A site made mostly of β-strands, with nonpolar side chains set among charged ones, poses a double problem: a binder must cover the nonpolar surface while compensating the polar groups for the water they lose. Here the site belonged to a DUF3024 family protein from Actinomycetota, and the binder was a nanobody.

Target sequence: MQVERRIDLDNLDLDQAALLVDQRRRRWSAAGITVARITWMDAHDGWPRPLYENRRLVRRPMSLGLELDGTGGSAWIVLYAGGWADVDLMVGDADPVAEYVEPATVAEFGPLLDRVSDRL

Starting nanobody: QVQLQESGGGLVQPGGSLRLSCAASGFTIDDYFMSWVRQAPGEGREWVSSITASTGRTFYAKSVKGRFTIARDNVKNTLYLLMDSLKSDDTAVYYCAKSDPFSPDEVDSWGQGTQVTVSS

Co-folded model of the target and the binder:
Amino acid sequence: MQVERRIDLDNLDLDQAALLVDQRRRRWSAAGITVARITWMDAHDGWPRPLYENRRLVRRPMSLGLELDGTGGSAWIVLYAGGWADVDLMVGDADPVAEYVEPATVAEFGPLLDRVSDRL
Amino acid sequence: QVQLQESGGGLVQPGGSLRLSCAASGFTIDDYFMSWVRQAPGEGREWVSSITASTGRTFYAKSVKGRFTIARDNVKNTLYLLMDSLKSDDTAVYYCAKSDPFSPDEVDSWGQGTQVTVSS
């Protein structure tokens, strides 16, 4: 369920958010965590909006999606340009756990990535 | 139109095996997070197993791990649950569930269910 239908596309720079993901790849790989998928939604698409894995096909990104696969489980993070993120986790043999967060800045996405990846 | 149709349930003795099928139409199962969920009489729904979109990573509830196998056949657009070493506690209606690839806890479509009964 989306919290907001009207998205401020100028709030969070999702290309900068993707750089925070790239900055973690080596450390994650050493810990057994891989970035299985990165996806984008384009604000110019009508509903329902497709997921793109090639950023070059997206004119105005409205979300950045991420699947992290670790030895103990997987996580899915979708960061919206408007300033919120949905986090889903499957760790061990437990049911999926969902979490909603509101990073105020792109920089706050870094600690979110760290907290989520530490649980894998 | 999205449709999920389960089949393959039936009556089986303890220690027996069954293969459940979930034929999907109106979407490509490889693009979605797919799950099996079961409901025993008088109980709530219990998550059984999931397979991730694209990458095909599998997850199992503790109660079925080592006995059940989730699989998909992208050519037939069909999800399977291979059930071995069945116990009376496995008696339930088994449902196939479709979720968006990054939102495993939010099922958007359910099948009608297939009954599995394990008794002597």

Every structure and outcome here was computed, with no measured affinity behind it. Numbering runs sequentially along each chain and follows no antibody scheme. Each mutant carried one change in the binder and was compared with the baseline, the best design up to that point.

In the starting model, binder F33, T52, F102 and P104 gathered around target W76, while binder F33, W47 and F59 covered target M90. Binder R57 and K65 formed salt bridges with target D69 and D93, respectively.

With D105->E, the binder was predicted to bind less tightly. This CDR3 aspartate had sat close to another negative charge, target D88. Glutamate kept the charge on a longer arm, presumably leaving the repulsion unresolved, and the mutant could not be placed reliably on the target.

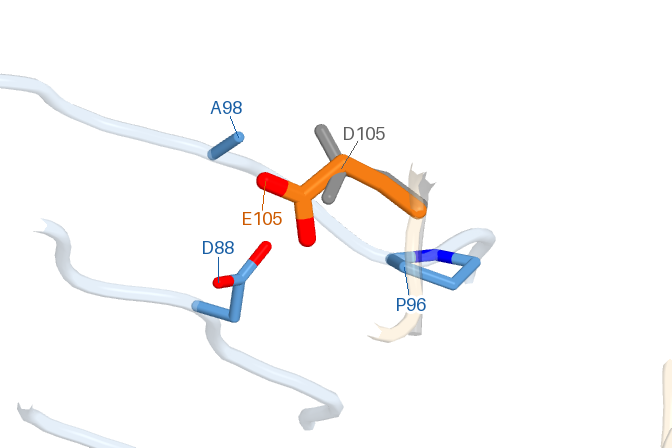
D105->E overlaid on the baseline pose, with the old side chain in gray, the new one in orange, and target D88, P96 and A98 in blue. The close-ups each come from a single predicted structure, whose polar contacts are dashed; the text counts only contacts that most of the models share.

The S54->T form gripped the target about as tightly in the model. Serine at this CDR2 position only grazed target R37, and threonine, despite its extra methyl group, did no more. The baseline kept its serine.

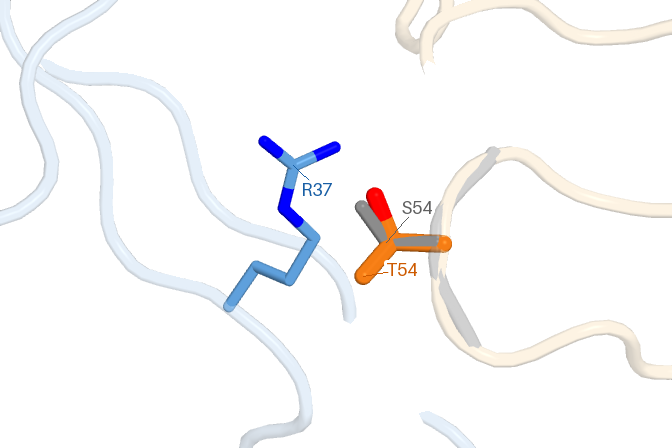
S54->T beside target R37.

For E106->M, the prediction was reduced binding. The CDR3 glutamate had no steady partner on the target, yet methionine left the binding mode uncertain. The contacts did not explain this loss.

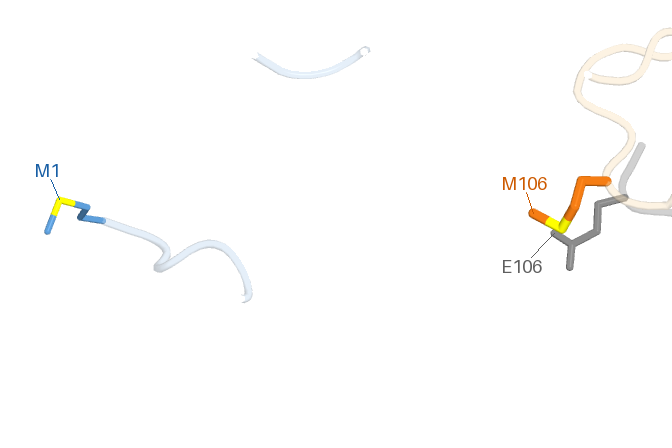
E106->M, shown with target M1.

With T52->E, the binder was expected to hold less tightly. The CDR2 threonine had rested against target W76, and no dependable pose emerged for glutamate. A longer, charged side chain probably fitted poorly beside that indole ring and the acidic target residues E67 and D69.

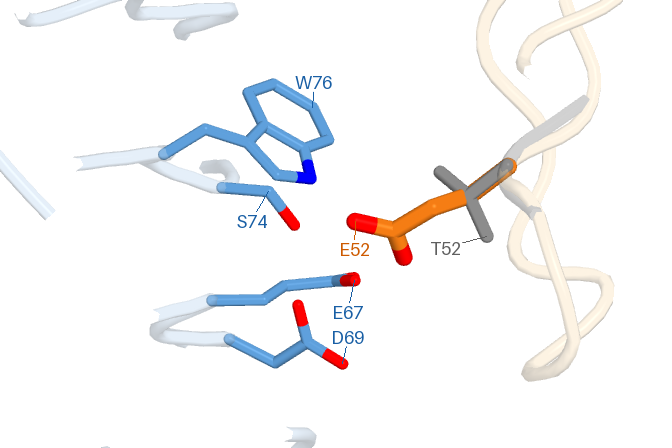
T52->E overlaid on the baseline pose, with target E67, D69, S74 and W76.

The F33->V form had a weaker predicted grip. From CDR1, phenylalanine had spanned target W76 and M90. The valine mutant had no well-defined placement, suggesting that nonpolar character alone could not replace the reach and broad face of the ring.

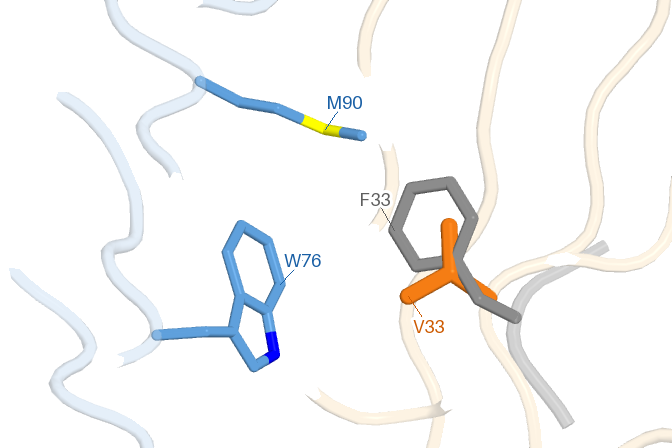
F33->V with target W76 and M90.

R57->K reduced binding in the calculation. The CDR2 arginine had paired with target D69 and hydrogen-bonded to target S74 and the backbone of G70 and G73. Lysine preserved the charge but gave no trustworthy pose, probably because its amine could not reproduce the spread of donors on a planar guanidinium group.

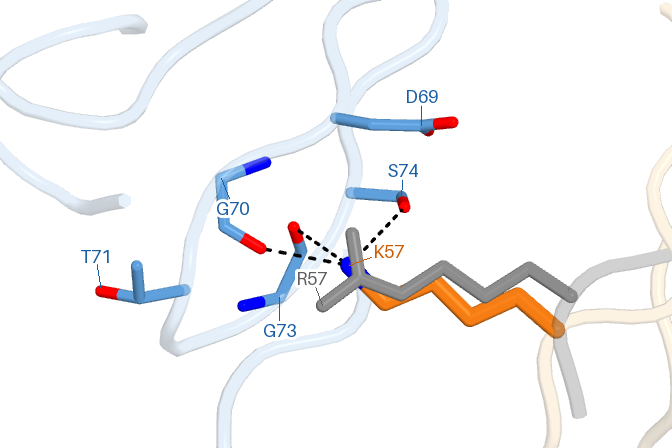
R57->K with target D69, G70, G73 and S74.

With R57->G, the modelled binding was also weaker. Glycine removed the side chain behind that whole polar network, and the complex was again unresolved. Together, the two mutants suggested that the position needed arginine's particular geometry.

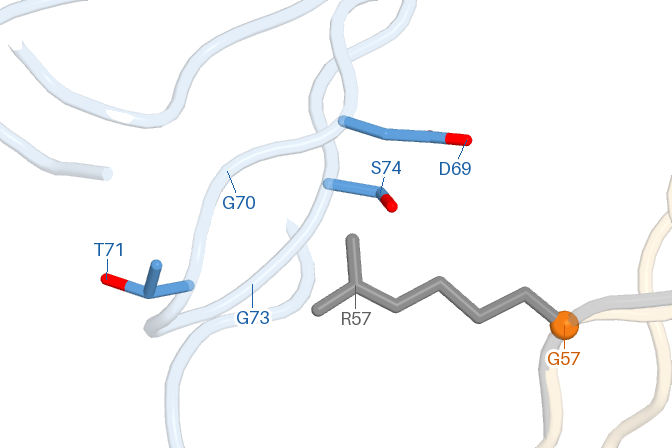
R57->G overlaid on the baseline pose, with target D69, G70, G73 and S74.

The D105->S form was predicted to grip far more tightly. Where aspartate had confronted target D88 with a like charge, serine hydrogen-bonded to it through both side chain and backbone. Trading repulsion for a polar partnership plausibly explained the gain, and fitted the failure of glutamate to help. This mutant became the baseline.

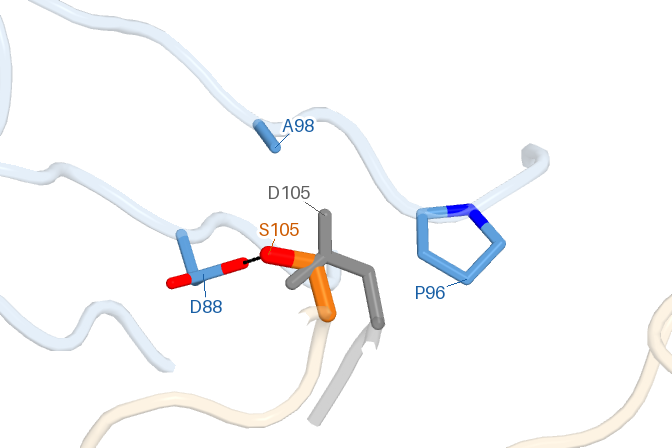
D105->S with target D88, P96 and A98.

For S54->R, the prediction was enhanced binding. Unlike serine, arginine lay against target R37, despite their shared charge, and reached target E53 to form a salt bridge. Neighbouring binder T55 also came to rest on target R37. The added contact and ion pair apparently outweighed the repulsion, and the change was carried forward.

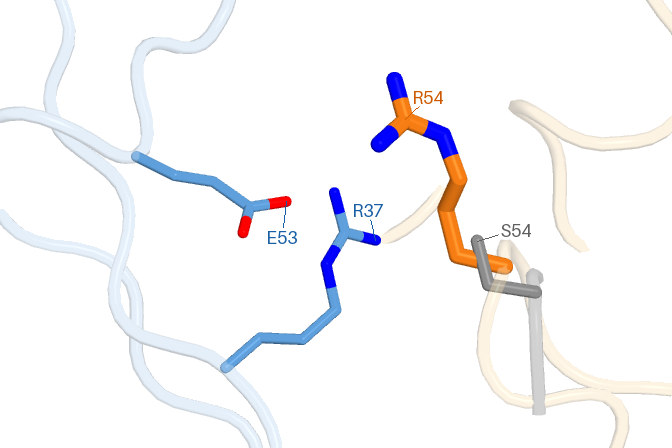
S54->R with target R37 and E53.

With R54->D, the binder was computed to bind far less tightly. Charge reversal swapped the relationships: aspartate formed a salt bridge with target R37 but sat near the like charge of target E53. Since neutral serine and threonine had been equivalent, the series suggested that complementing the target's glutamate mattered more than complementing its arginine.

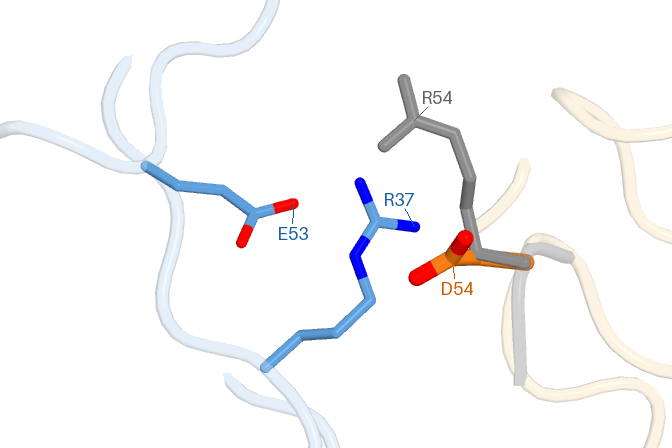
R54->D with target R37 and E53.

The T55->R form held about as tightly in the model. The CDR2 threonine had touched target R37 and hydrogen-bonded to target E67, whereas arginine met target A36 and paired with target D69. The exchange seemed to be an even one, perhaps because binder R57 already served that aspartate. Threonine stayed.

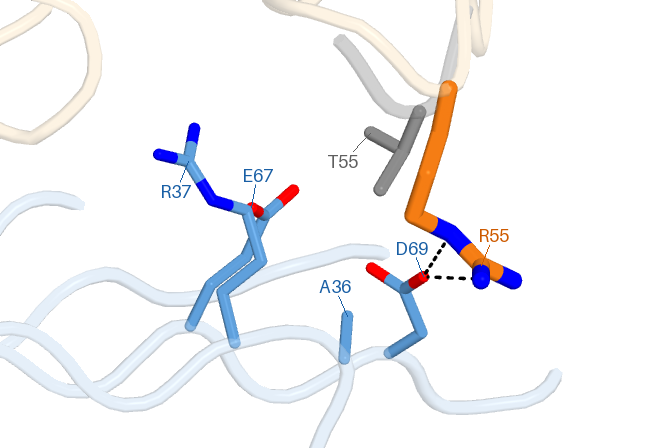
T55->R with target A36, R37, E67 and D69.

F102->L left predicted binding essentially unchanged. This CDR3 phenylalanine covered a broad patch, of which leucine retained target T39, G65, L66 and W76 while giving up others, including R37 and E67. Nonpolar cover of the shared portion may have been sufficient. The baseline retained phenylalanine.

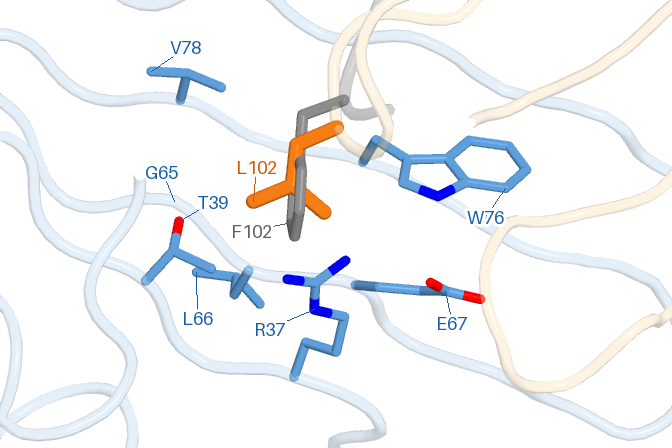
F102->L with target R37, T39, G65, L66, E67 and W76.

With F59->V, the binder was expected to bind far less tightly. The CDR2 ring had leaned on target M90, and with valine no convincing arrangement of the complex was found. As at binder position 33, a short branched side chain probably could not replace an aromatic face against methionine.

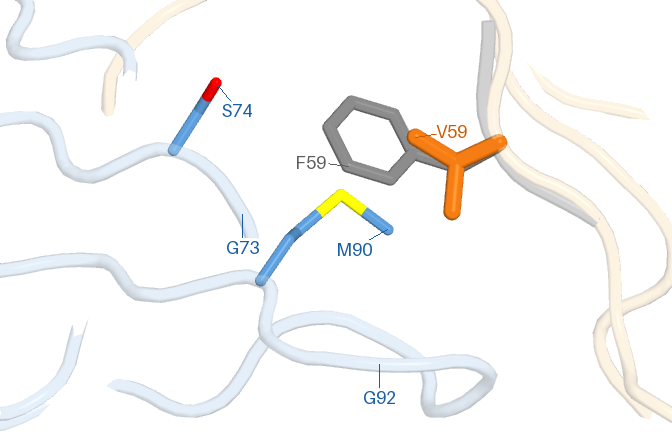
F59->V overlaid on the baseline pose, with target G73, S74, M90 and G92.

The T52->V form had a much weaker computed grip. Valine is nearly the same shape as threonine, with a methyl in place of the hydroxyl, yet it only brushed target E67 and W76, where threonine had sat firmly on the indole. Alongside the glutamate result, this suggested a need for a small, neutral, polar residue, although no hydrogen bond to the target accounted for so large a loss.

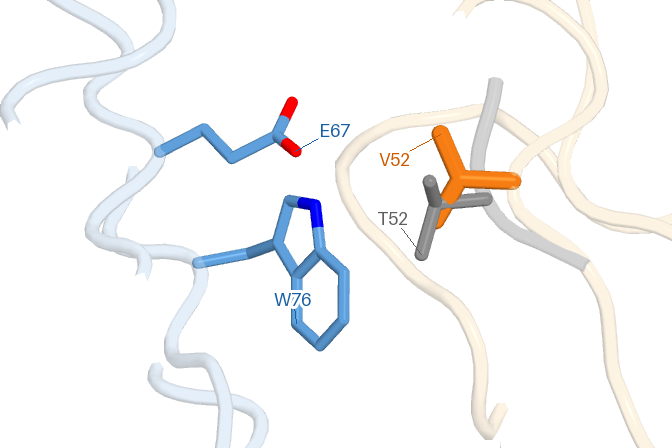
T52->V with target E67 and W76.

For P104->F, the prediction was sharply reduced binding. Phenylalanine kept the CDR3 proline's contacts with target W76, D88 and P96, added target L89 and M90, and made a backbone hydrogen bond to D88. Elsewhere, binder W47 lost its hold on target D93, A94 and D95, but that had also happened with F102->L at no evident cost. The contacts thus offered little explanation, and proline's restraint of the loop may have mattered more.

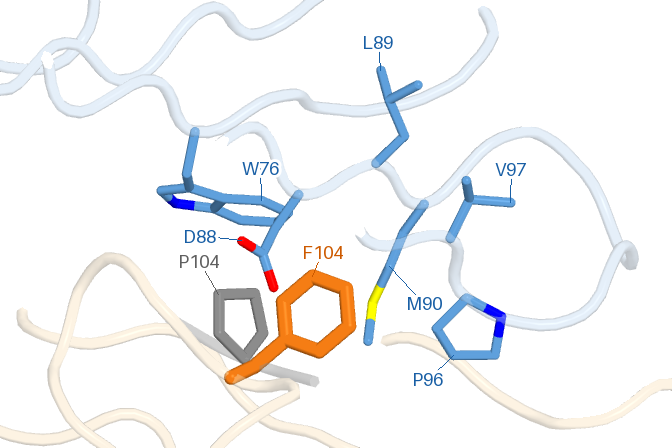
P104->F with target W76, D88, L89, M90 and P96.

With S103->K, the binder was predicted to bind more tightly. The CDR3 serine had scarcely reached target D88, whereas lysine lay along target D86, formed a salt bridge with it and hydrogen-bonded to target Y80. A long cationic side chain seemed well suited to this acidic part of the site, and the change was kept.

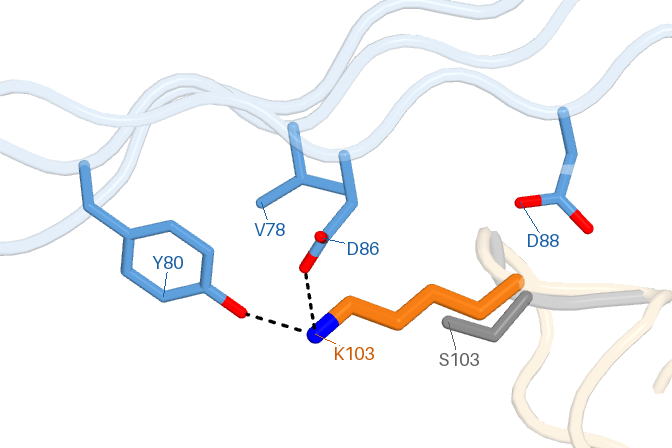
S103->K with target V78, Y80, D86 and D88.

The best design overall was D105->S + S54->R + S103->K, which had a confidently modelled interface and was predicted to bind far more tightly than the starting nanobody.

Final sequence: QVQLQESGGGLVQPGGSLRLSCAASGFTIDDYFMSWVRQAPGEGREWVSSITARTGRTFYAKSVKGRFTIARDNVKNTLYLLMDSLKSDDTAVYYCAKSDPFKPSEVDSWGQGTQVTVSS

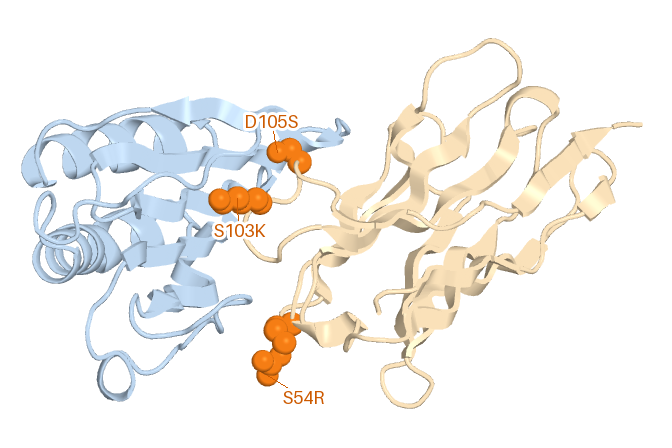
The whole final complex, with the target in pale blue, the binder in pale orange and the side chains that differ from the start as orange spheres.

Across the series, the predictions favored a binder that covered target W76 and M90 closely, with aromatic rings at binder positions 33 and 59, threonine at 52 and proline at 104. Position 102 accepted either phenylalanine or leucine. Around this core, they favored donors and positive charges facing the target's acids: binder R57 at D69 and the adjoining backbone, binder S105 at D88, and binder K103 at D86. Arginine was also preferred at binder position 54, although in the final model it kept its contact with target R37 without the salt bridge to E53.

The predictions disfavored acidic side chains at binder positions 52, 54 and 105, valine at 33, 52 or 59, lysine or glycine at 57, phenylalanine at 104 and, for unexplained reasons, methionine at 106. A new salt bridge or a larger contact surface did not by itself ensure tighter predicted binding, and its value appeared to depend on what it displaced and which charges lay beside it.